User: How does this 87-residue minibinder sit on its target, a DUF397 domain-containing protein from Actinomycetes?

Target: MEAREKADLYDLDLSEVVWKSAPGSDPHNRIEVADLPLGAKALRNPSDPEGTVLRYTAAEWRAFVDGAKDGEFAPR

Starting design: MTEFERELEKLKKRIREELGGYPAVDLMLRFAELLMKKAEEIPEVDLKSFADPLFEDFVLIVEAGAEKSEKIFLEFMNFVVEEDENN

The predicted pose of the binder on its target:
Amino acid sequence: MEAREKADLYDLDLSEVVWKSAPGSDPHNRIEVADLPLGAKALRNPSDPEGTVLRYTAAEWRAFVDGAKDGEFAPR
Amino acid sequence: MTEFERELEKLKKRIREELGGYPAVDLMLRFAELLMKKAEEIPEVDLKSFADPLFEDFVLIVEAGAEKSEKIFLEFMNFVVEEDENN
């Protein structure tokens, strides 16, 4: 089931996804994120348009976000 | 040794060996531990299959930032958190 869910993500057509990035980020030095169906996410390096686009399931993305919050990496 | 411990140590070893020359490496090692702990709490996440894309995510950050990789790492983490909190 999870292997099929991941395979389905990598079969998605990304030509119409909307890539988001940190406000004010440098387009030559940043990571971009796109929303995929059912809460999944895609990540890319826009400076390498032929590079691999990573995909996280919704569950994996939840783990990613929760870890980022616990790490308190953001200066606030 | 548990599956968690085995997969985390494999991931950390790979980060140190392949990405150790970049400024973000210590943050990546800390983040890897936090992420794998969170993933262990979520039954739908398979730890073995999560660790590989996480390493590739760190490679993306290093390639996007190079010597600025720490700045890019922190910028991206802050963006991810703020997006979740605003939605």
């Amino acid at each position: 089931m999870e292997a099929r869910e991941k395979a389905d993500l990598y079969d998605l057509d990304l030509s119409e996804v909307v890539w988001k990035s940190a406000p004010g980020s440098d387009p030559h030095n940043r990571i971009e994120v796109a929303d995929l169906p059912l809460g999944a996410k895609a990540l890319r390096n826009p400076s390498d348009p032929e590079g691999t686009v990573l995909r996280y399931t919704a569950a994996e993305w939840r783990a990613f976000v929760d870890g980022a919050k616990d790490g308190e990496f953001a200066p606030r | 040794m548990t599956e968690f411990e085995r997969e985390l140590e494999k991931l950390k070893k790979r980060i140190r060996e392949e990405l150790g020359g970049y400024p973000a490496v210590d943050l990546m090692l800390r983040f890897a531990e936090l992420l794998m702990k969170k993933a262990e709490e979520i039954p739908e996440v398979d730890l073995k299959s999560f660790a590989d894309p996480l390493f590739e995510d760190f490679v993306l950050i290093v390639e996007a930032g190079a010597e600025k990789s720490e700045k890019i790492f922190l910028e991206f983490m802050n963006f991810v958190v703020e997006e979740d909190e605003n939605n």

Reply: The binder's second, third and fourth helices cover a hydrophobic surface that includes target Ile31, Leu43, Phe64 and Phe73. Binder Lys38, Glu83 and Asp84 add salt bridges. All structures and binding outcomes here come from computational prediction, not measurement.

User: What do the binder edits L35E and K38I do in round one?

Reply: In helix 2, Leu35 rests against target Phe64 and Gly67, while Lys38 forms a salt bridge with target Asp70. The predicted effect is strongly negative, so the start remains the running best. No reliable pose emerges. Burying a charge and losing the bridge could both hurt.

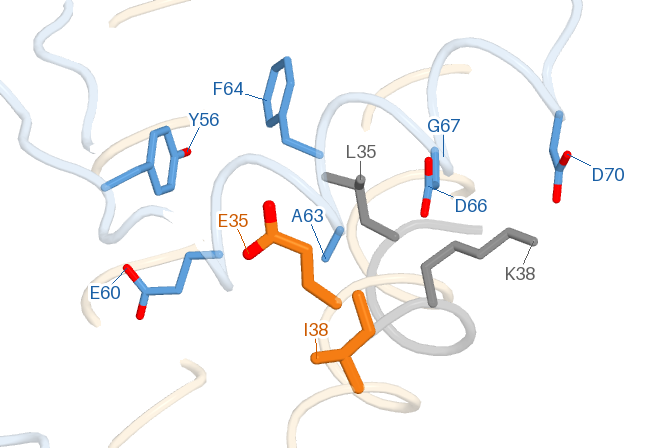
L35E and K38I overlaid on the earlier pose near target Phe64 and Asp70, with old side chains gray, new ones orange and target residues blue. In every panel, a dashed line is a polar contact in that particular model; the description keeps to bonds found in a majority of the models.

User: What about K38S with V45Y?

Reply: Besides its bridge, Lys38 touches target Ala63 and Asp66; loop residue Val45 meets target Ala59 and Glu60. This is a far poorer predicted binder and is dropped. The pose shifts, Ser38 reaches only target Ala63, and Tyr45 hydrogen-bonds to target Glu60. The missing bridge or the tyrosine's bulk may be responsible.

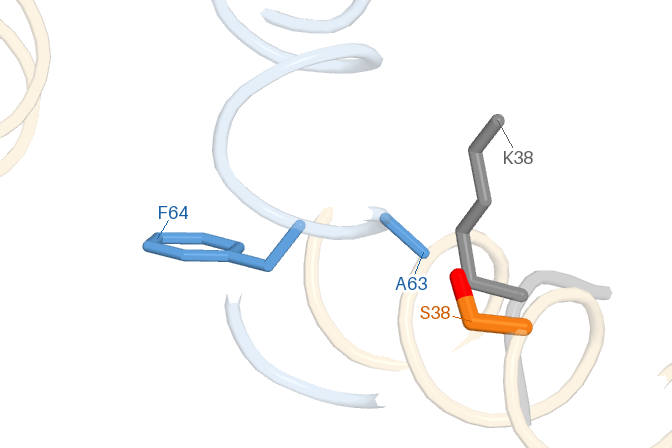
K38S near target Ala63 and Phe64, with the old binder overlaid on the new pose.

User: And S49L with F76L?

Reply: Ser49 in helix 3 grazes target Glu2 and Glu60, and Phe76 in helix 4 contacts target Ile31, Val33, Leu43 and Phe64. The predicted effect is positive, and both edits enter the running best. Leu49 meets target Glu2 and Ala3, while Leu76 keeps only target Ile31. A smaller residue at 76 may let the helix settle, though neither edit is isolated.

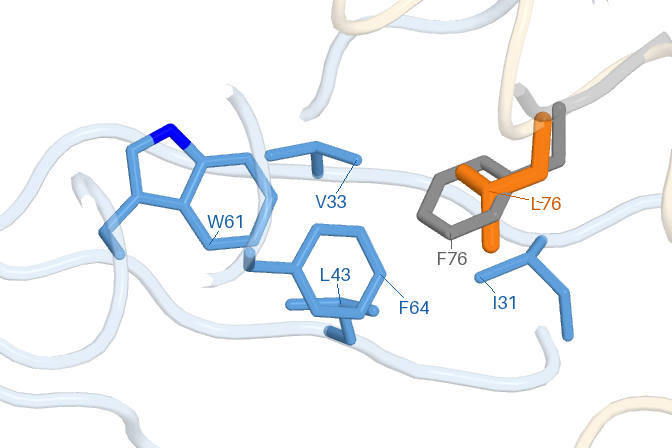
F76L among target Ile31, Val33, Leu43, Trp61 and Phe64.

User: How does L35A fare?

Reply: Leu35 still lies against target Phe64 and Gly67. The variant is a far better predicted binder and becomes the running best. Ala35 only brushes target Ala63 and Gly67, but binder Leu34 now reaches that glycine, and binder Arg30 hydrogen-bonds to the backbone of target Gly71. Glycine and alanine let helices approach closely, so leucine was probably holding these two apart.

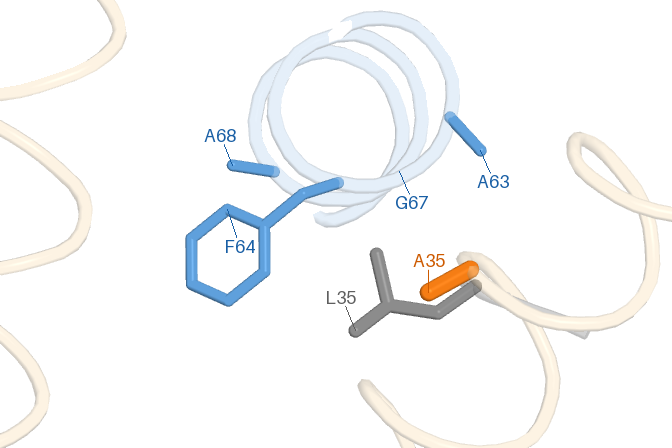
L35A facing target Ala63, Phe64, Gly67 and Ala68.

User: What happens with L49D?

Reply: Leu49 touches Glu2 and Ala3 near the target's N-terminus. The predicted effect is neutral, so leucine stays. Asp49 makes a backbone hydrogen bond with target Lys6. Tolerating such different side chains suggests that this position contributes little.

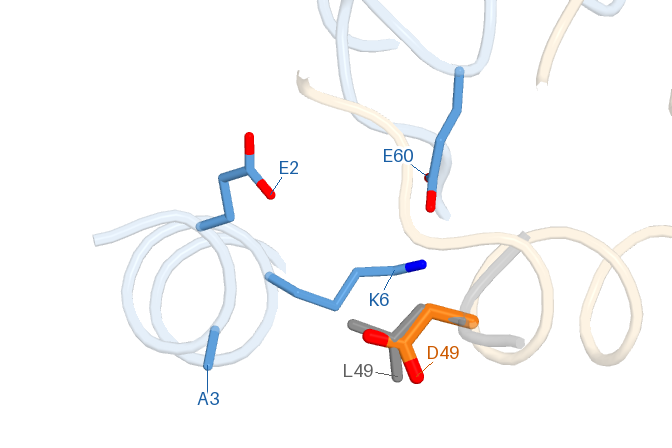
L49D beside target Glu2, Ala3, Lys6 and Glu60.

User: And E56G together with F79H?

Reply: Glu56 in helix 3 leans on target Leu54; Phe79 in helix 4 covers target Lys20, Ser21, Ala22 and Val33. The pair gives a much poorer predicted binder and is discarded. There is no dependable pose to interpret. Glycine may destabilize helix 3, but histidine could also contribute.

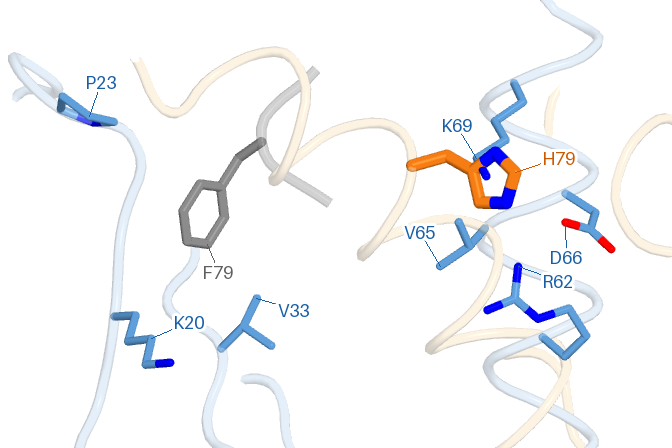
F79H overlaid on the earlier pose, near target Lys20, Pro23 and Val33.

User: What comes of L54T with L76W?

Reply: Binder Leu54 in helix 3 touches target Phe64, and Leu76 touches target Ile31. The predicted effect is sharply negative, and both leucines stay. Thr54 hydrogen-bonds to target Lys6 and Glu60, and Trp76 contacts target Ile31, Leu43 and Trp61, but binder Phe50 and Pro53 lose target Tyr56. The large ring, the polar threonine or both may displace helix 3.

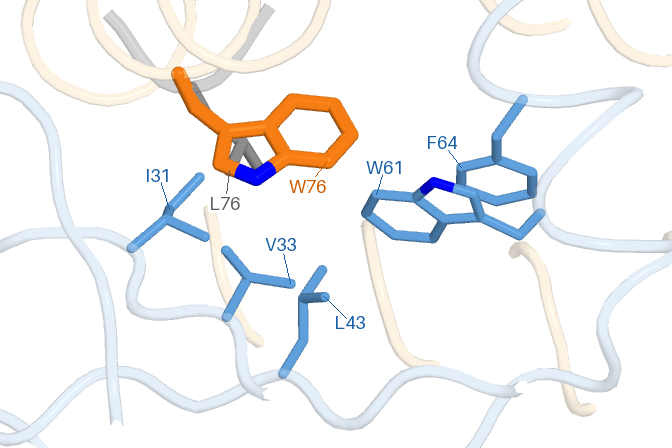
L76W among target Ile31, Leu43, Trp61 and Phe64.

User: What does P53L do?

Reply: Pro53 in helix 3 sits against target Tyr56, with a backbone hydrogen bond to it. This edit yields a better predicted binder and joins the running best. Leu53 contacts both Leu54 and Tyr56 of the target, while binder Leu49 loses its contacts. Leucine probably covers this strand more fully, and it also suits a helix better than proline.

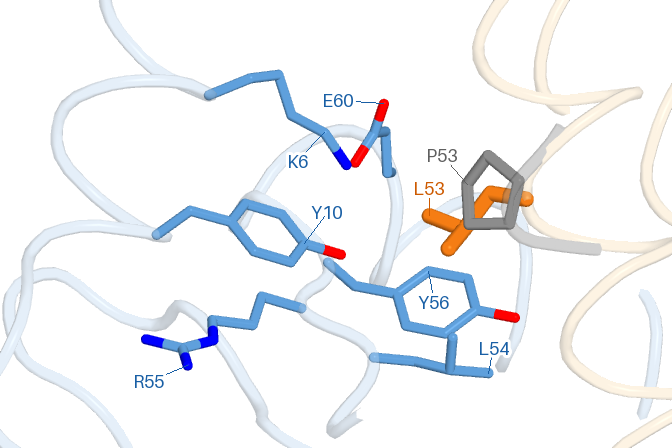
P53L beside target Leu54, Arg55 and Tyr56.

User: How about L34N with V80Y?

Reply: Leu34 in helix 2 meets target Gly67 and Asp70; Val80 in helix 4 nestles against target Trp61, Phe64 and Val65. The predicted effect is negative, so neither is kept. Asn34 retains only target Gly67, Tyr80 lies on target Val33 and Trp61, and binder Arg30 loses its hydrogen bond. Looser packing along the target helix is a plausible cause, from either edit.

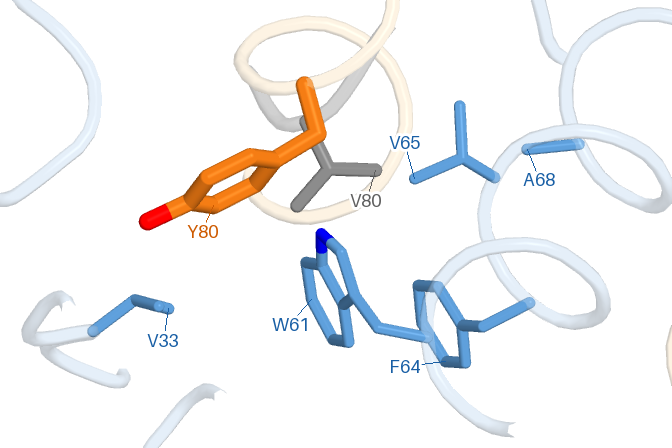
V80Y near target Val33, Trp61, Phe64 and Val65.

User: And L54F by itself?

Reply: Binder Leu54 rests on target Phe64. The result is a poorer predicted binder, so leucine remains. Phe54 has the same partner, and the contacts do not explain the decline, though the ring may fit less comfortably.

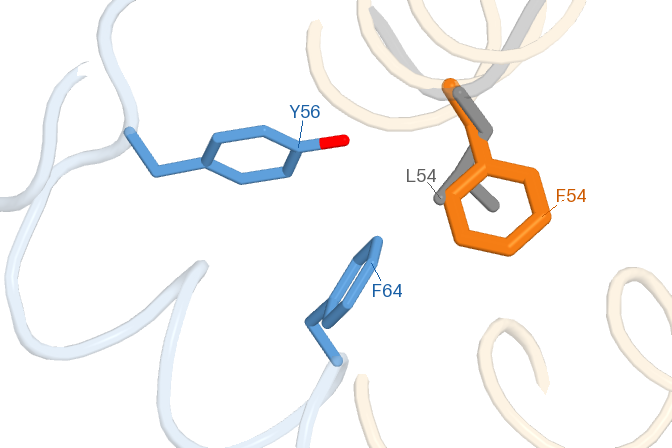
L54F next to target Tyr56 and Phe64.

User: What does the round with G65N show?

Reply: Gly65, in the loop after helix 3, hardly reaches target Asn29. Predicted binding is about the same, and the running best stands. Asn65 hydrogen-bonds to target Asn29, but binder Ala64 and Lys68 lose their bonds to it, apparently an even trade.

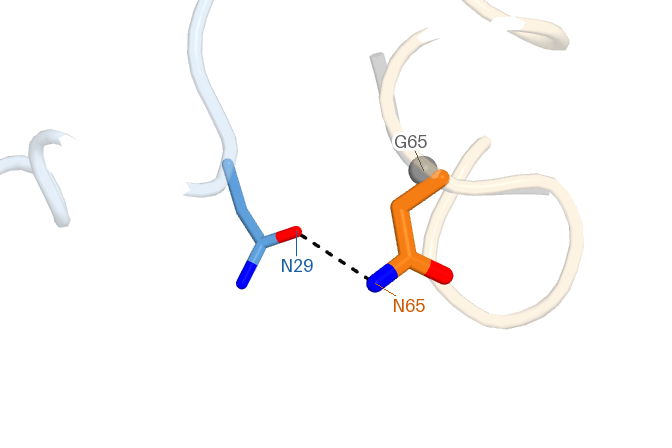
G65N beside target Asn29.

User: What about N78E?

Reply: Asn78 in helix 4 touches target Ala74. The predicted effect is neutral, and the edit is not carried forward. Glu78 keeps that contact, and its charge seems to find no partner.

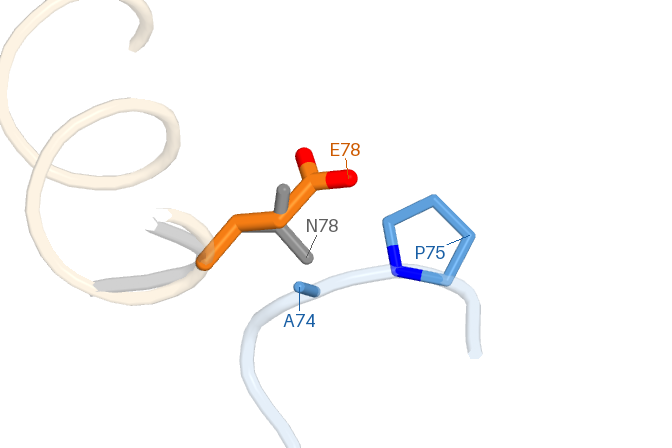
N78E near target Ala74 and Pro75.

User: And A39W with I42M?

Reply: Ala39 in helix 2 skims target Ala63, and loop residue Ile42 lies on target Arg62 and Ala63. This is neither a better nor a poorer predicted binder, so the running best holds. Met42 keeps the same partners, and Trp39 spreads over target Ala59, Glu60 and Ala63. Binder Val45 loses the first two, so tryptophan may merely replace existing packing.

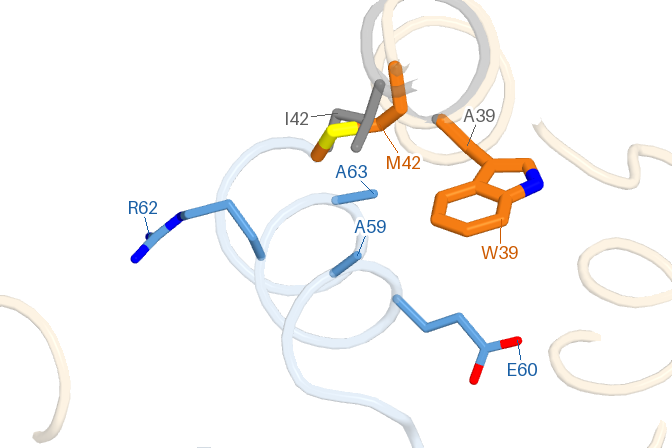
A39W and I42M by target Ala59, Glu60, Arg62 and Ala63.

User: How does F79E turn out?

Reply: Phe79 spans target Lys20, Ser21, Ala22 and Val33. Predicted binding is essentially unchanged, and phenylalanine stays. Glu79 still reaches target Ser21 and Ala22, so the ring appears dispensable. That casts suspicion on E56G in the earlier pair, although histidine might behave differently from glutamate.

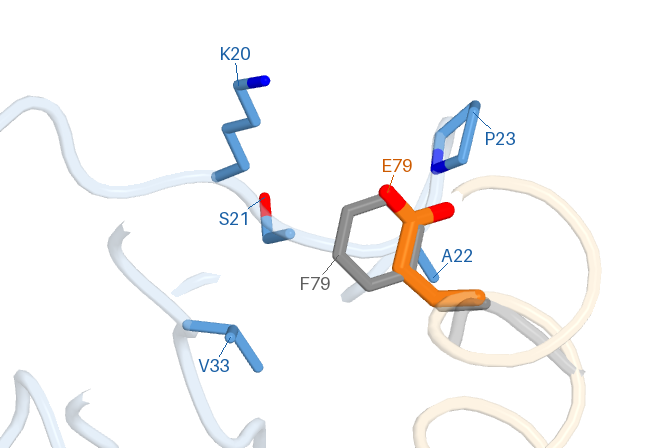
F79E alongside target Lys20, Ser21, Ala22 and Val33.

User: What happens with I72M?

Reply: Ile72 in helix 4 contacts target Asn29 and Arg30. Here the predicted effect is negative, and isoleucine is retained. Met72 additionally reaches target Ile31, but binder Ile61 loses that residue and binder Lys68 loses target Asn29. The longer side chain may crowd its neighbours.

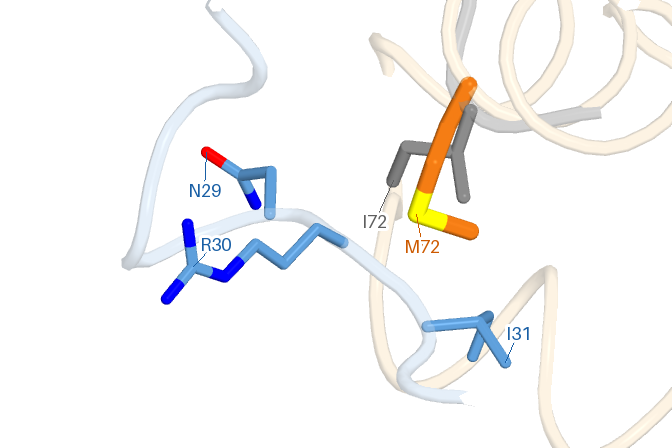
I72M against target Asn29, Arg30 and Ile31.

User: And M77I?

Reply: Met77 in helix 4 touches target Phe64, Ala68 and Phe73. The predicted effect is neutral, leaving the running best as it is. Ile77 keeps both phenylalanines, which may be enough, and gains and losses elsewhere seem to cancel.

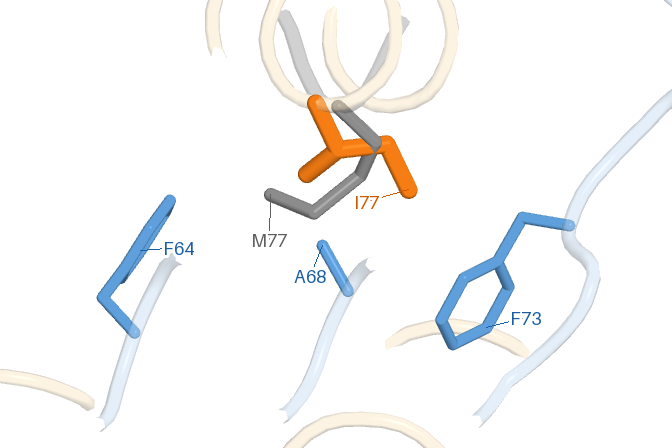
M77I among target Phe64, Ala68 and Phe73.

User: Which design is best overall?

Reply: The one carrying L35A, S49L, P53L and F76L, a far better predicted binder than the start, with a confidently modelled interface.

Final design: MTEFERELEKLKKRIREELGGYPAVDLMLRFAELAMKKAEEIPEVDLKLFADLLFEDFVLIVEAGAEKSEKIFLELMNFVVEEDENN

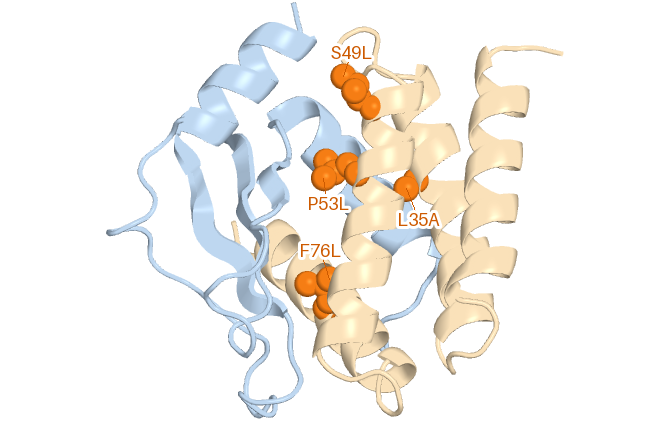
The final complex, with the target pale blue, the binder pale orange and side chains that differ from the start as orange spheres.

User: So what does this target want from a binder?

Reply: The predictions favor a hydrophobic face with carefully sized side chains. Binder Phe31, Leu54, Met77 and Val80 surround target Phe64, while Leu60, Ile61 and Leu76 gather at target Ile31. The clearest preferences come from single edits: small alanine at binder position 35, opposite target Gly67, and leucine at 53, over the target's strand. Leucine also beats phenylalanine at 54, and isoleucine beats methionine at 72.

Paired edits suggest, less firmly, keeping leucine at 34 and 76, valine at 80, a helix-friendly residue at 56, and lysine at 38 for its bridge to target Asp70. Binder positions 49, 65, 77, 78 and 79 each tolerate a substitution without gain.

The predictions lean against a charge at 35 and large rings at 54, 76 or 80. A side chain that touches more of the target brings no expected benefit when it costs its neighbours their own contacts.